# Refining a minibinder against an Arthrobacter DUF559 protein

The target is a DUF559 domain-containing protein from an unclassified Arthrobacter, possibly just one domain of it.

Target sequence: MLTRHPKLKGIVKARQALELIRPGSDSAPETFLRLALTAAGLPEPELQVRVVPGDPHSPAADLGYRKQRVAIQYDGGHHLTREQQSRDNRRDESFNAAGWRYFKFNADDLAGDFRGAVQRVRAALRTL

Starting minibinder, 63 residues: MPAGQESVVRSLEELIRKMRENGMPEDIVREAIEHKRMLERGEIVVPARIIVPYIESVIREMQ

Here is the predicted structure of the unmutated complex.
């Protein structure tokens, strides 16, 4: 802690930017989807939205709007294992059974800066 | 490097340069370099129209 610091204005925002552009299996595309939604003027979504709040066994979607029952998932893999595909199907079924509108987006959506995904989510929020 | 990502890499390079100029801790500089390398390898693909202005605002904060 004895390092001499010039005024390190922006270090907090720099760390936030790096956390938003995270290397790893689960975070980067979901982060950009969240940023695309908020940049389009939609409300800030909740992260890791569970069908049953507070239940660690409940299925969770990457993003969601609980009041409007809109759940949003980024599908990171075209070649899922059988186990991964079974978990994906159970998650889809759980959200649908609970009356949620459930969206899955993929690398094609990311390639278009999620523009189409944002339009679909906006439409869903407007009808609720 | 995937198409459309050059501007993101350049903005991150500028962020790294500014972080070093300001004497920021080695750990955050190293993290930024790792993110740049992952972008160059296509391991992360970001929506440039959203991320570049965000990084530019961070750089502006560091002046």
């Amino acid at each position: 802690m004895l390092t001499r610091h010039p005024k390190l204005k922006g270090i907090v925002k720099a760390r936030q930017a790096l956390e938003l552009i995270r290397p790893g299996s689960d975070s980067a595309p979901e982060t950009f989807l969240r940023l695309a939604l908020t940049a389009a003027g939609l409300p800030e979504p909740e992260l890791q939205v569970r069908v049953v709040p507070g239940d660690p066994h409940s299925p969770a979607a990457d993003l969601g709007y609980r009041k409007q029952r809109v759940a949003i998932q980024y599908d990171g893999g075209h070649h899922l294992t059988r186990e991964q595909q079974s978990r994906d199907n159970r998650r889809d079924e759980s959200f649908n059974a609970a009356g949620w509108r459930y969206f899955k987006f993929n690398a094609d959506d990311l390639a278009g800066d999620f523009r189409g995904a944002v339009q679909r989510v906006r439409a869903a929020l407007r009808t609720l | 490097m995937p198409a459309g990502q050059e501007s993101v890499v350049r903005s991150l390079e500028e962020l790294i340069r500014k972080m070093r100029e300001n004497g920021m801790p080695e750990d955050i500089v190293r993290e930024a370099i790792e993110h740049k390398r992952m972008l160059e390898r296509g391991e992360i693909v970001v929506p440039a129209r959203i991320i570049v202005p965000y990084i530019e605002s961070v750089i502006r904060e560091m002046q």

The site is largely helical, with a nonpolar stretch including target Ile11, Ala14, Ala17, Leu18, Ile21 and Phe32, alongside charged Lys13, Arg15 and Asp113. The binder covers it mainly with helices 2 and 3.

All structures and binding effects here are computed, and none has been tested experimentally. Each design is built from, and compared with, the best one so far, called the template. Residues belong to the binder unless labeled as the target's.

## 1. Glu31Arg + His35Leu

This design is expected to be a stronger binder and becomes the template. Leu35 keeps the histidine's contacts with target Leu18 and Ile21, plausibly suiting these nonpolar partners better. Arg31 only grazes target Leu18, which Glu31 lay against, while Leu39 gains target Ile21. Either mutation could be responsible.

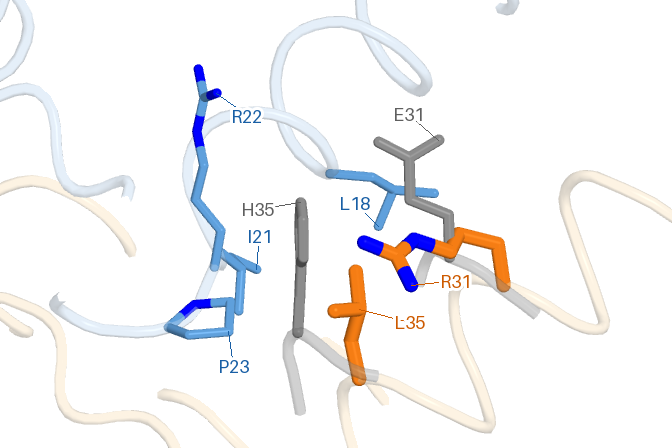
His35Leu and Glu31Arg near target Leu18, Ile21, Arg22 and Pro23, with old side chains gray, new ones orange and target residues blue. Each close-up shows one of several predicted models, with close polar atoms joined by dashes; only those that persist from model to model count as bonds in the text.

## 2. Pro2Ser + Ser7Arg + Met38Ile

Computed binding goes down, so the template stays. None of these positions holds a steady target contact before or after. Elsewhere, Ile44 leaves target Arg22 and Glu61 stops packing against target Lys13, although Ile51 gains target Ile21. Any effect seems indirect.

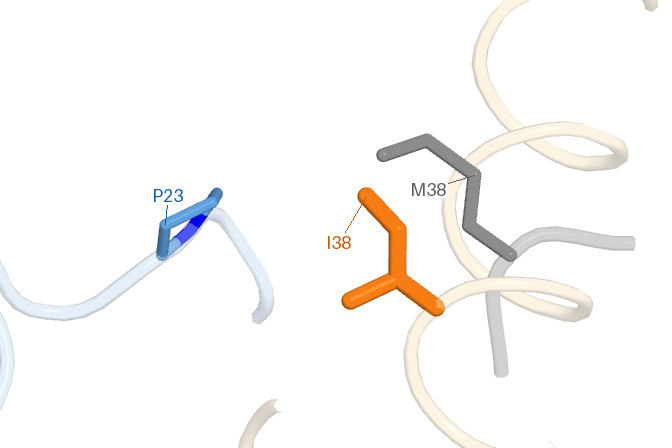
Met38Ile beside target Pro23.

## 3. Met38Ile + Pro53Ala + Ile59Leu

The predicted effect is strongly positive, and all three mutations enter the template. Of the three positions, only Ala53 reaches the target, brushing its Ala39. The binder shifts: Met24 gains target Ala14, Val46 gains target Phe32, and Asp27 forms a salt bridge with target Arg15, while some packing on target Leu18 is lost. Proline interrupts a helix's backbone hydrogen bonds, so removing it may improve helix 3, but no design isolates that change.

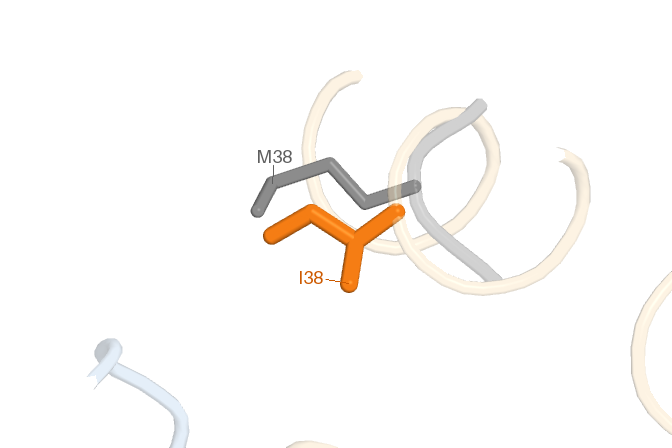
Met38Ile, with the old binder overlaid on the new pose.

## 4. Met24Leu + Tyr54Phe

This is a far poorer predicted binder and is set aside. No reliable complex emerges. In the template, Met24 rests on target Ile11 and Ala14, and Tyr54 spans target Lys13, Ala17, Leu35 and Thr38. Losing methionine's flexible reach or tyrosine's hydroxyl could matter: even conservative swaps carry risk at the interface.

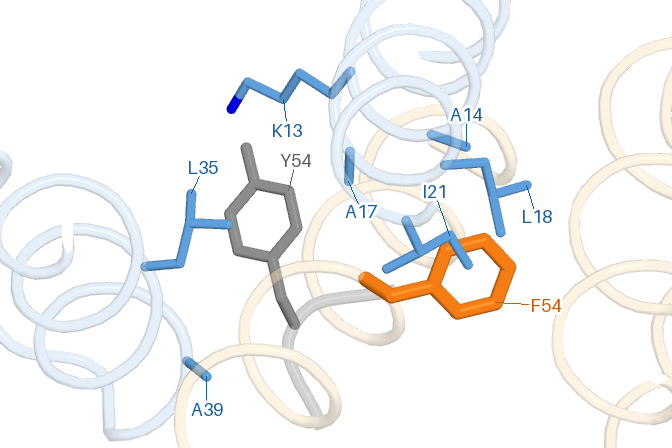
Tyr54Phe overlaid on the template's pose, near target Lys13, Ala17 and Leu35.

## 5. Glu6Ile + Ile44Ala + Val45Ile

These mutations are predicted to be harmless but bring no gain, and none is kept. Positions 6 and 44 lack steady target contacts either way, and position 45 gives up only a faint touch on target Ile21.

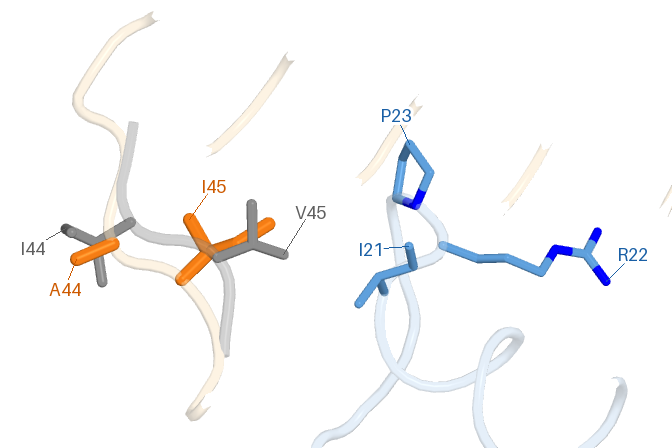
Val45Ile and Ile44Ala near target Ile21, Arg22 and Pro23.

## 6. Val45Ile + Pro47Lys

Computed binding drops sharply, leaving the template in place. Pro47 sits against target Phe32 and Leu110; lysine retains only the phenylalanine, and neighboring Val46 trades target Ile21 and Phe32 for Leu110. Since Val45Ile was tolerated in design 5, Pro47Lys is the likelier cause. A rigid, nonpolar ring probably suits this helix start better than a long, charged chain.

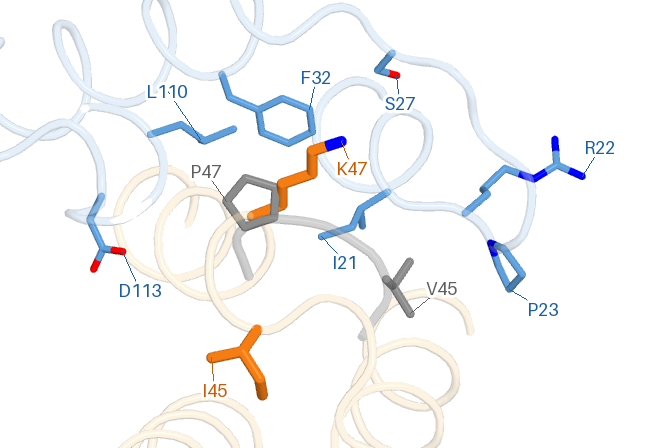
Pro47Lys and Val45Ile near target Ile21, Phe32, Leu110 and Asp113.

## 7. Ala32Ser + Ala53Val

The pair is predicted to be very harmful and is dropped. The template's alanines lightly touch target Leu18 and Ala39, respectively, but the variant has no dependable placement. Serine brings a hydroxyl toward a nonpolar partner, valine adds branched bulk, and both favor helices less than alanine does. Either might explain the loss.

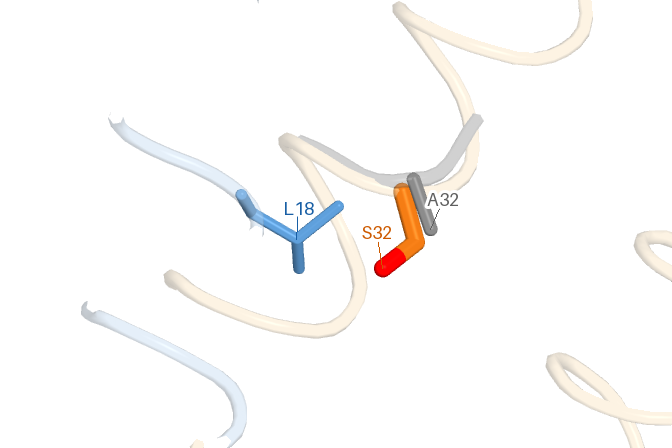
Ala32Ser overlaid on the template's pose, beside target Leu18.

## 8. Leu39Val + Ile44Ala

The result is a better predicted binder and the new template. Position 39 stays clear of the target, while Ala44 reaches target Ile21, which Ile44 did not. Nearby, Val46 moves to target Leu110, Pro47 exchanges that leucine for target Ile21, and Ile50 gains target Phe32. Smaller side chains may let this region settle closer. Ile44Ala brought no gain in design 5, so its context may matter.

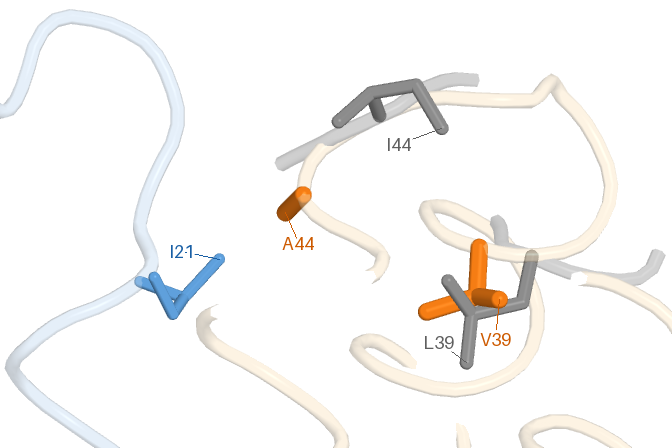
Ile44Ala and Leu39Val with target Ile21.

## 9. Glu6Ile + Ser7Arg

A much weaker binder is expected, and the template stands. These helix 1 positions have no steady target contact in the template, so contacts do not explain why no trustworthy complex results. Suspicion falls on Ser7Arg, which also appeared in design 2, whereas Glu6Ile was tolerated in design 5.

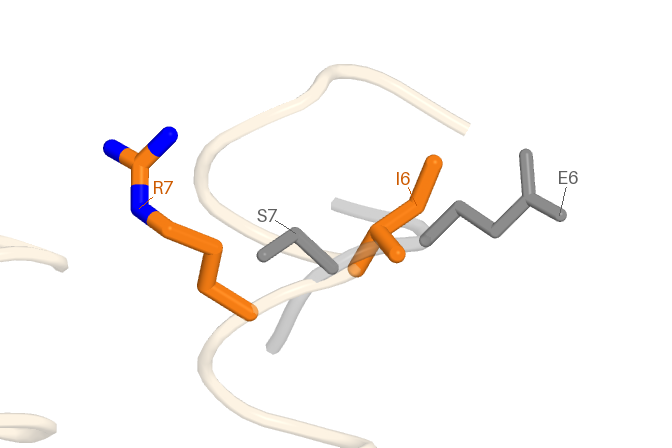
Glu6Ile and Ser7Arg overlaid on the template's pose.

## 10. Arg31Glu + Ala44Ile + Tyr54Leu

The predicted effect is strongly negative, so none carries forward. Arg31 packs on target Leu18 and forms a salt bridge with target Glu19, despite lying near the like-charged target Arg22; Glu31 pairs with that arginine instead. The binder shifts, position 44 moves from target Ile21 to Pro23, and Leu54 keeps only target Ala17 of the tyrosine's partners. The new salt bridge apparently cannot offset the lost packing.

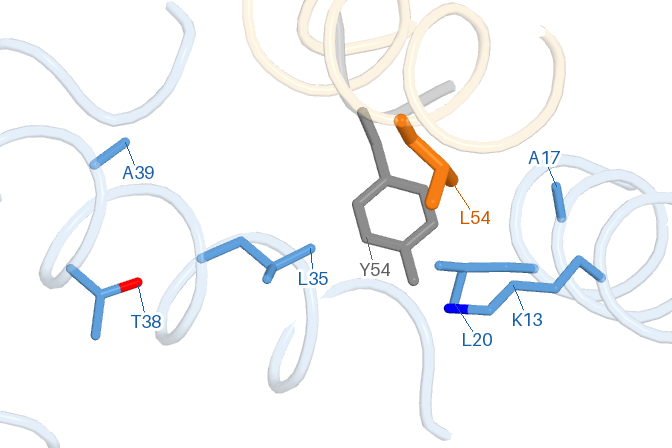
Tyr54Leu near target Lys13, Ala17, Leu35 and Thr38.

## 11. Asp27Glu + Ala44Leu + Val46Leu

Computed binding falls, and the design is discarded. Glu27 preserves the salt bridge to target Arg15. However, Leu44 merely skims target Ile21, Leu46 loses target Leu110, and Pro47 leaves target Ile21. Larger side chains seem to fit this corner less well.

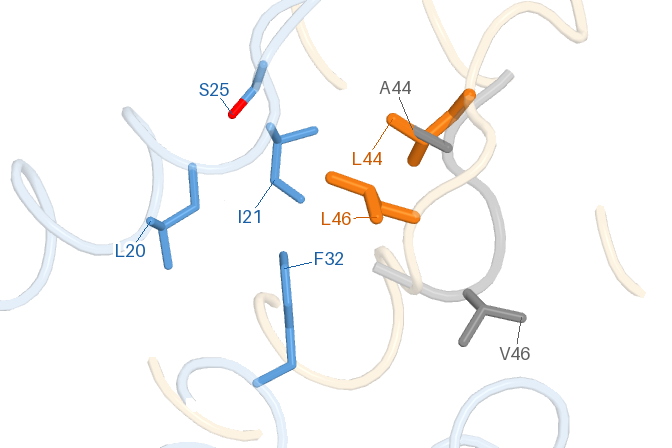
Val46Leu and Ala44Leu near target Ile21 and Phe32, with the old binder overlaid on the new pose.

## 12. Ile33Glu + Val52Ile

The predicted effect is neutral, and the template is retained. Neither position engages the target steadily before or after, which may be why even a new charge at 33 is tolerated.

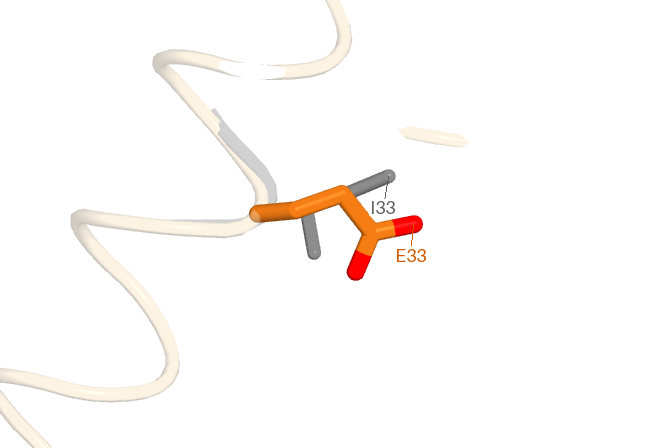
Ile33Glu on the binder.

## 13. Glu6Ile + Ile33Glu

Computed binding holds about level, and neither mutation is adopted. Both positions remain off the interface. Tolerance of Glu6Ile on this same template strengthens the case against Ser7Arg in design 9.

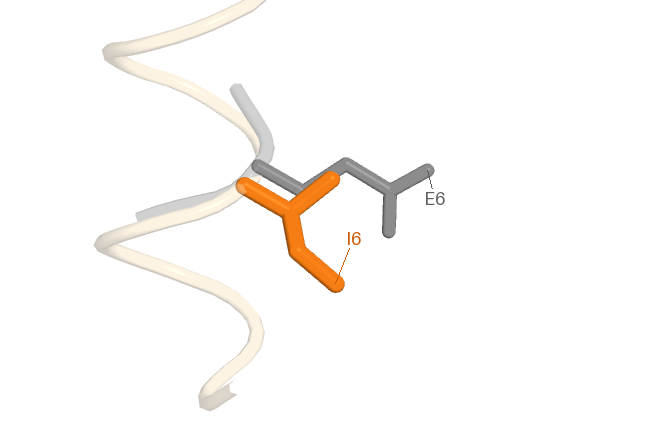
Glu6Ile on the binder.

## 14. Met19Arg + Arg49Met

This design is expected to bind far more weakly and is not kept. Its position on the target becomes uncertain. Arg49Met removes the side chain that packs against target Asp113 and forms a salt bridge with it. Met19Arg puts a charge where methionine grazed the nonpolar target Leu18. Both are plausible liabilities.

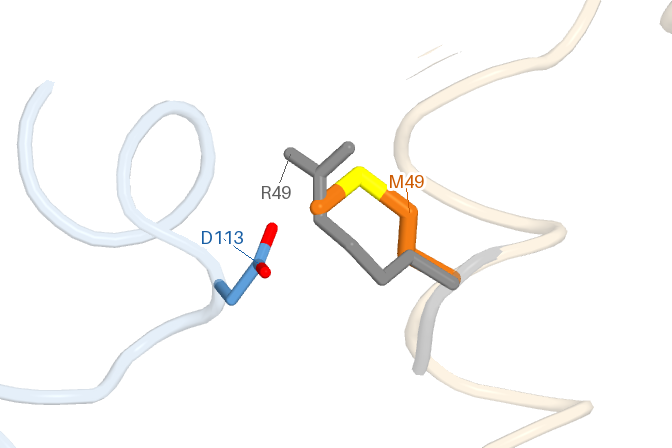
Arg49Met overlaid on the template's pose, beside target Asp113.

## 15. Glu6Ile + Val9Ile + Met19Leu

The predicted effect is negligible, so the template continues. Positions 6 and 9 stay off the target, and Leu19 loses methionine's slight touch on target Leu18. Val46 gains target Asp113 as Met24 leaves target Ala14. Methionine therefore seems dispensable at 19, at least when its replacement is nonpolar.

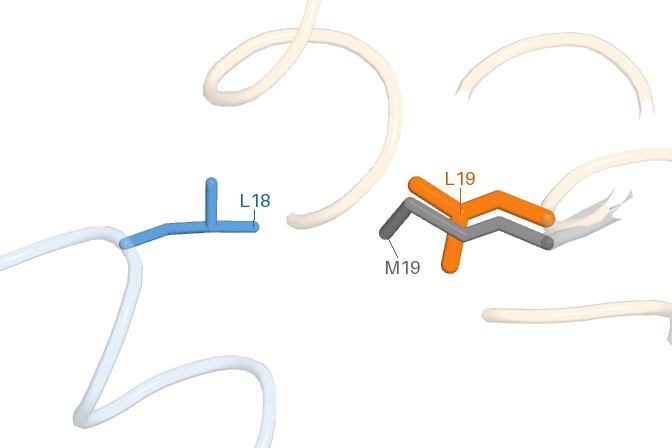
Met19Leu near target Leu18.

## 16. Ile28Leu + Tyr54Leu

These mutations make a much poorer predicted binder and are rejected. Leu28 keeps target Ile11 and Arg15 and adds target Leu18, but Leu54 again holds only target Ala17. The binder shifts, gaining a hydrogen bond from Ser57 to target Lys13 while breaking Asp27's salt bridge with target Arg15. Leucine may be too short to replace the aromatic ring.

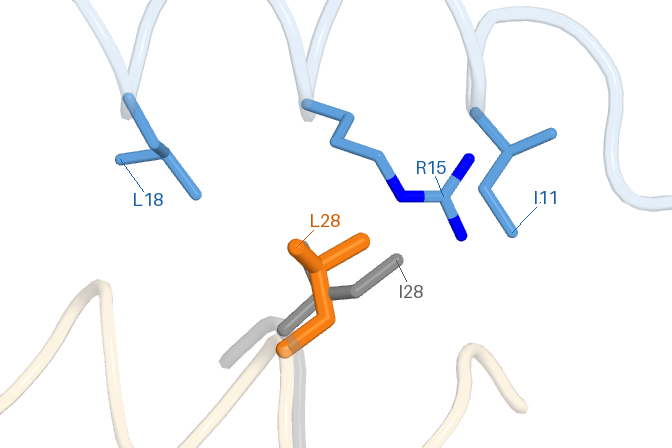
Ile28Leu near target Ile11, Arg15 and Leu18, with the old binder overlaid on the new pose.

## 17. Tyr54Leu + Ile55Leu + Met62Leu

Computed binding goes down steeply, and the template is unchanged. Leu54 trades all the tyrosine's partners for target Ala39. Leu55 keeps target Ala14 and Leu18 but loses Ala17, and Leu62 keeps target Lys7 but loses Gly10. Every design carrying Tyr54Leu has suffered a large predicted loss, implicating it, although it always comes with other mutations.

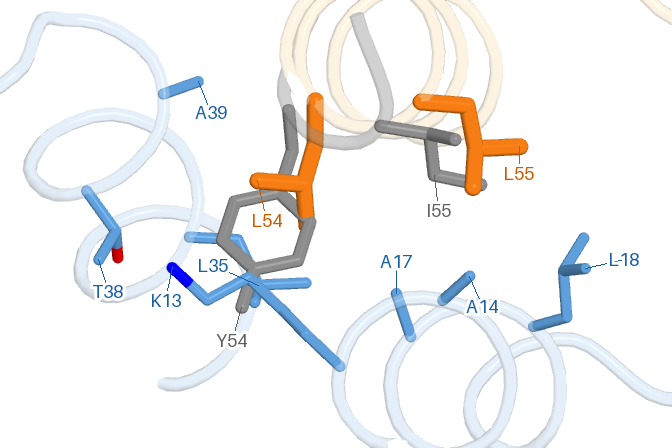
Tyr54Leu and Ile55Leu near target Ala14, Ala17, Leu18 and Ala39.

## 18. Val9Ile + Ile33Glu + Val45Ile

The combination is predicted to be harmless, without earning a place in the template. None of these side chains, old or new, makes steady contact with the target, consistent with their tolerance in designs 5, 12 and 15.

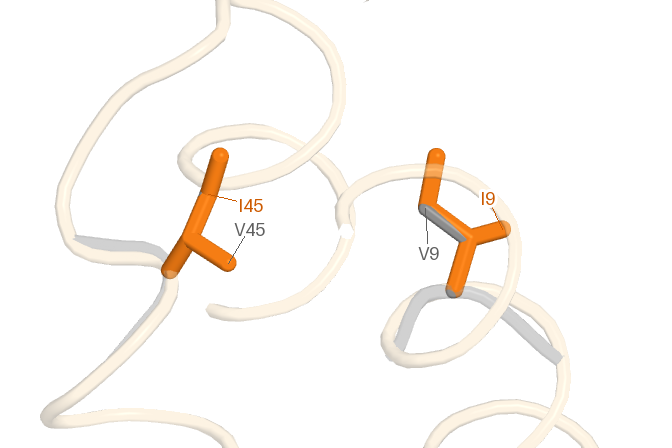
Val9Ile and Val45Ile on the binder.

## 19. Ile28Leu + Ile50Leu

A weaker binder is expected, so the template is kept. Leu28 exchanges target Ile11 for Leu18 while holding target Arg15. Ile50 nestles among target Phe32, Leu35, Ala36 and Asp113, but Leu50 reaches only the aspartate. These isomers differ in where they branch, so shape, perhaps especially at 50, appears to matter.

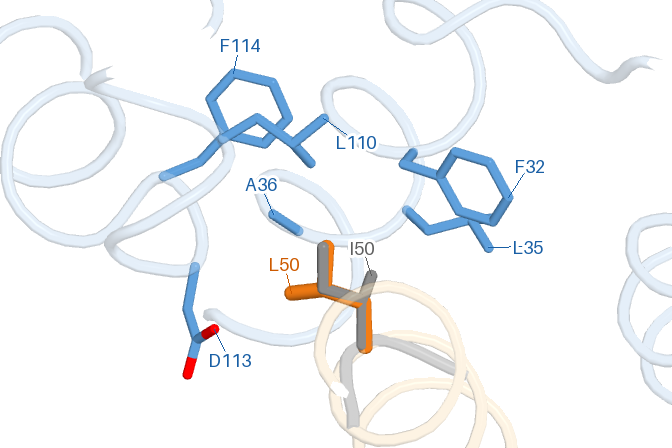
Ile50Leu near target Phe32, Leu35, Ala36 and Asp113.

## The best design

Design 8 is the best overall, a far better predicted binder than the start, with a confidently modeled interface. It carries Glu31Arg + His35Leu + Met38Ile + Leu39Val + Ile44Ala + Pro53Ala + Ile59Leu.

Final sequence: MPAGQESVVRSLEELIRKMRENGMPEDIVRRAIELKRIVERGEAVVPARIIVAYIESVLREMQ

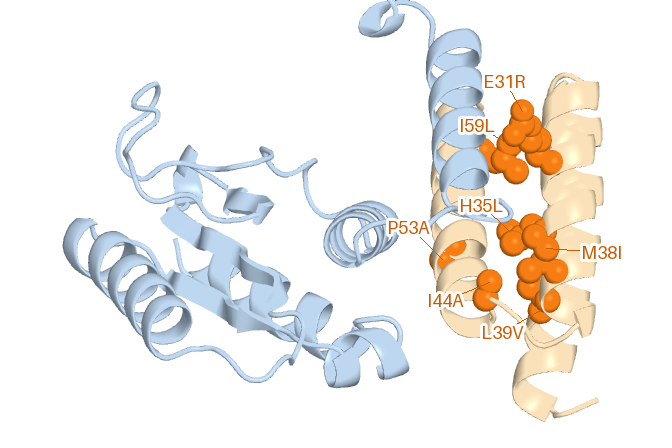
The whole final complex, with the target pale blue, the binder pale orange and side chains that differ from the start as orange spheres.

## What this target wants from a binder

The predictions favor closely fitted nonpolar side chains, though mutations were always tested in groups. Helix 3 carries much of the interface: rigid Pro47 and branched Ile50 against target Phe32, Ile51 and Ile55 around target Ala17, and aromatic Tyr54 across target Lys13, Ala17, Leu35 and Thr38. Met24 and Ile28 cover target Ile11, while Leu35, Ile38 and a small Ala44 gather around target Ile21.

Complementary charges surround this packing. Asp27 and Glu61 pair with target Arg15 and Lys13, and Arg31 and Arg49 with target Glu19 and Asp113.

The predictions also favor keeping alanine at 32 and 53. They argue against leucine at 50 or 54, lysine at 47, added bulk at 44 and 46, removing Arg49's charge, and arginine at 7 or 19. The substitutions tried at 6, 9, 33, 45 and 52 appear tolerable but offer no predicted gain.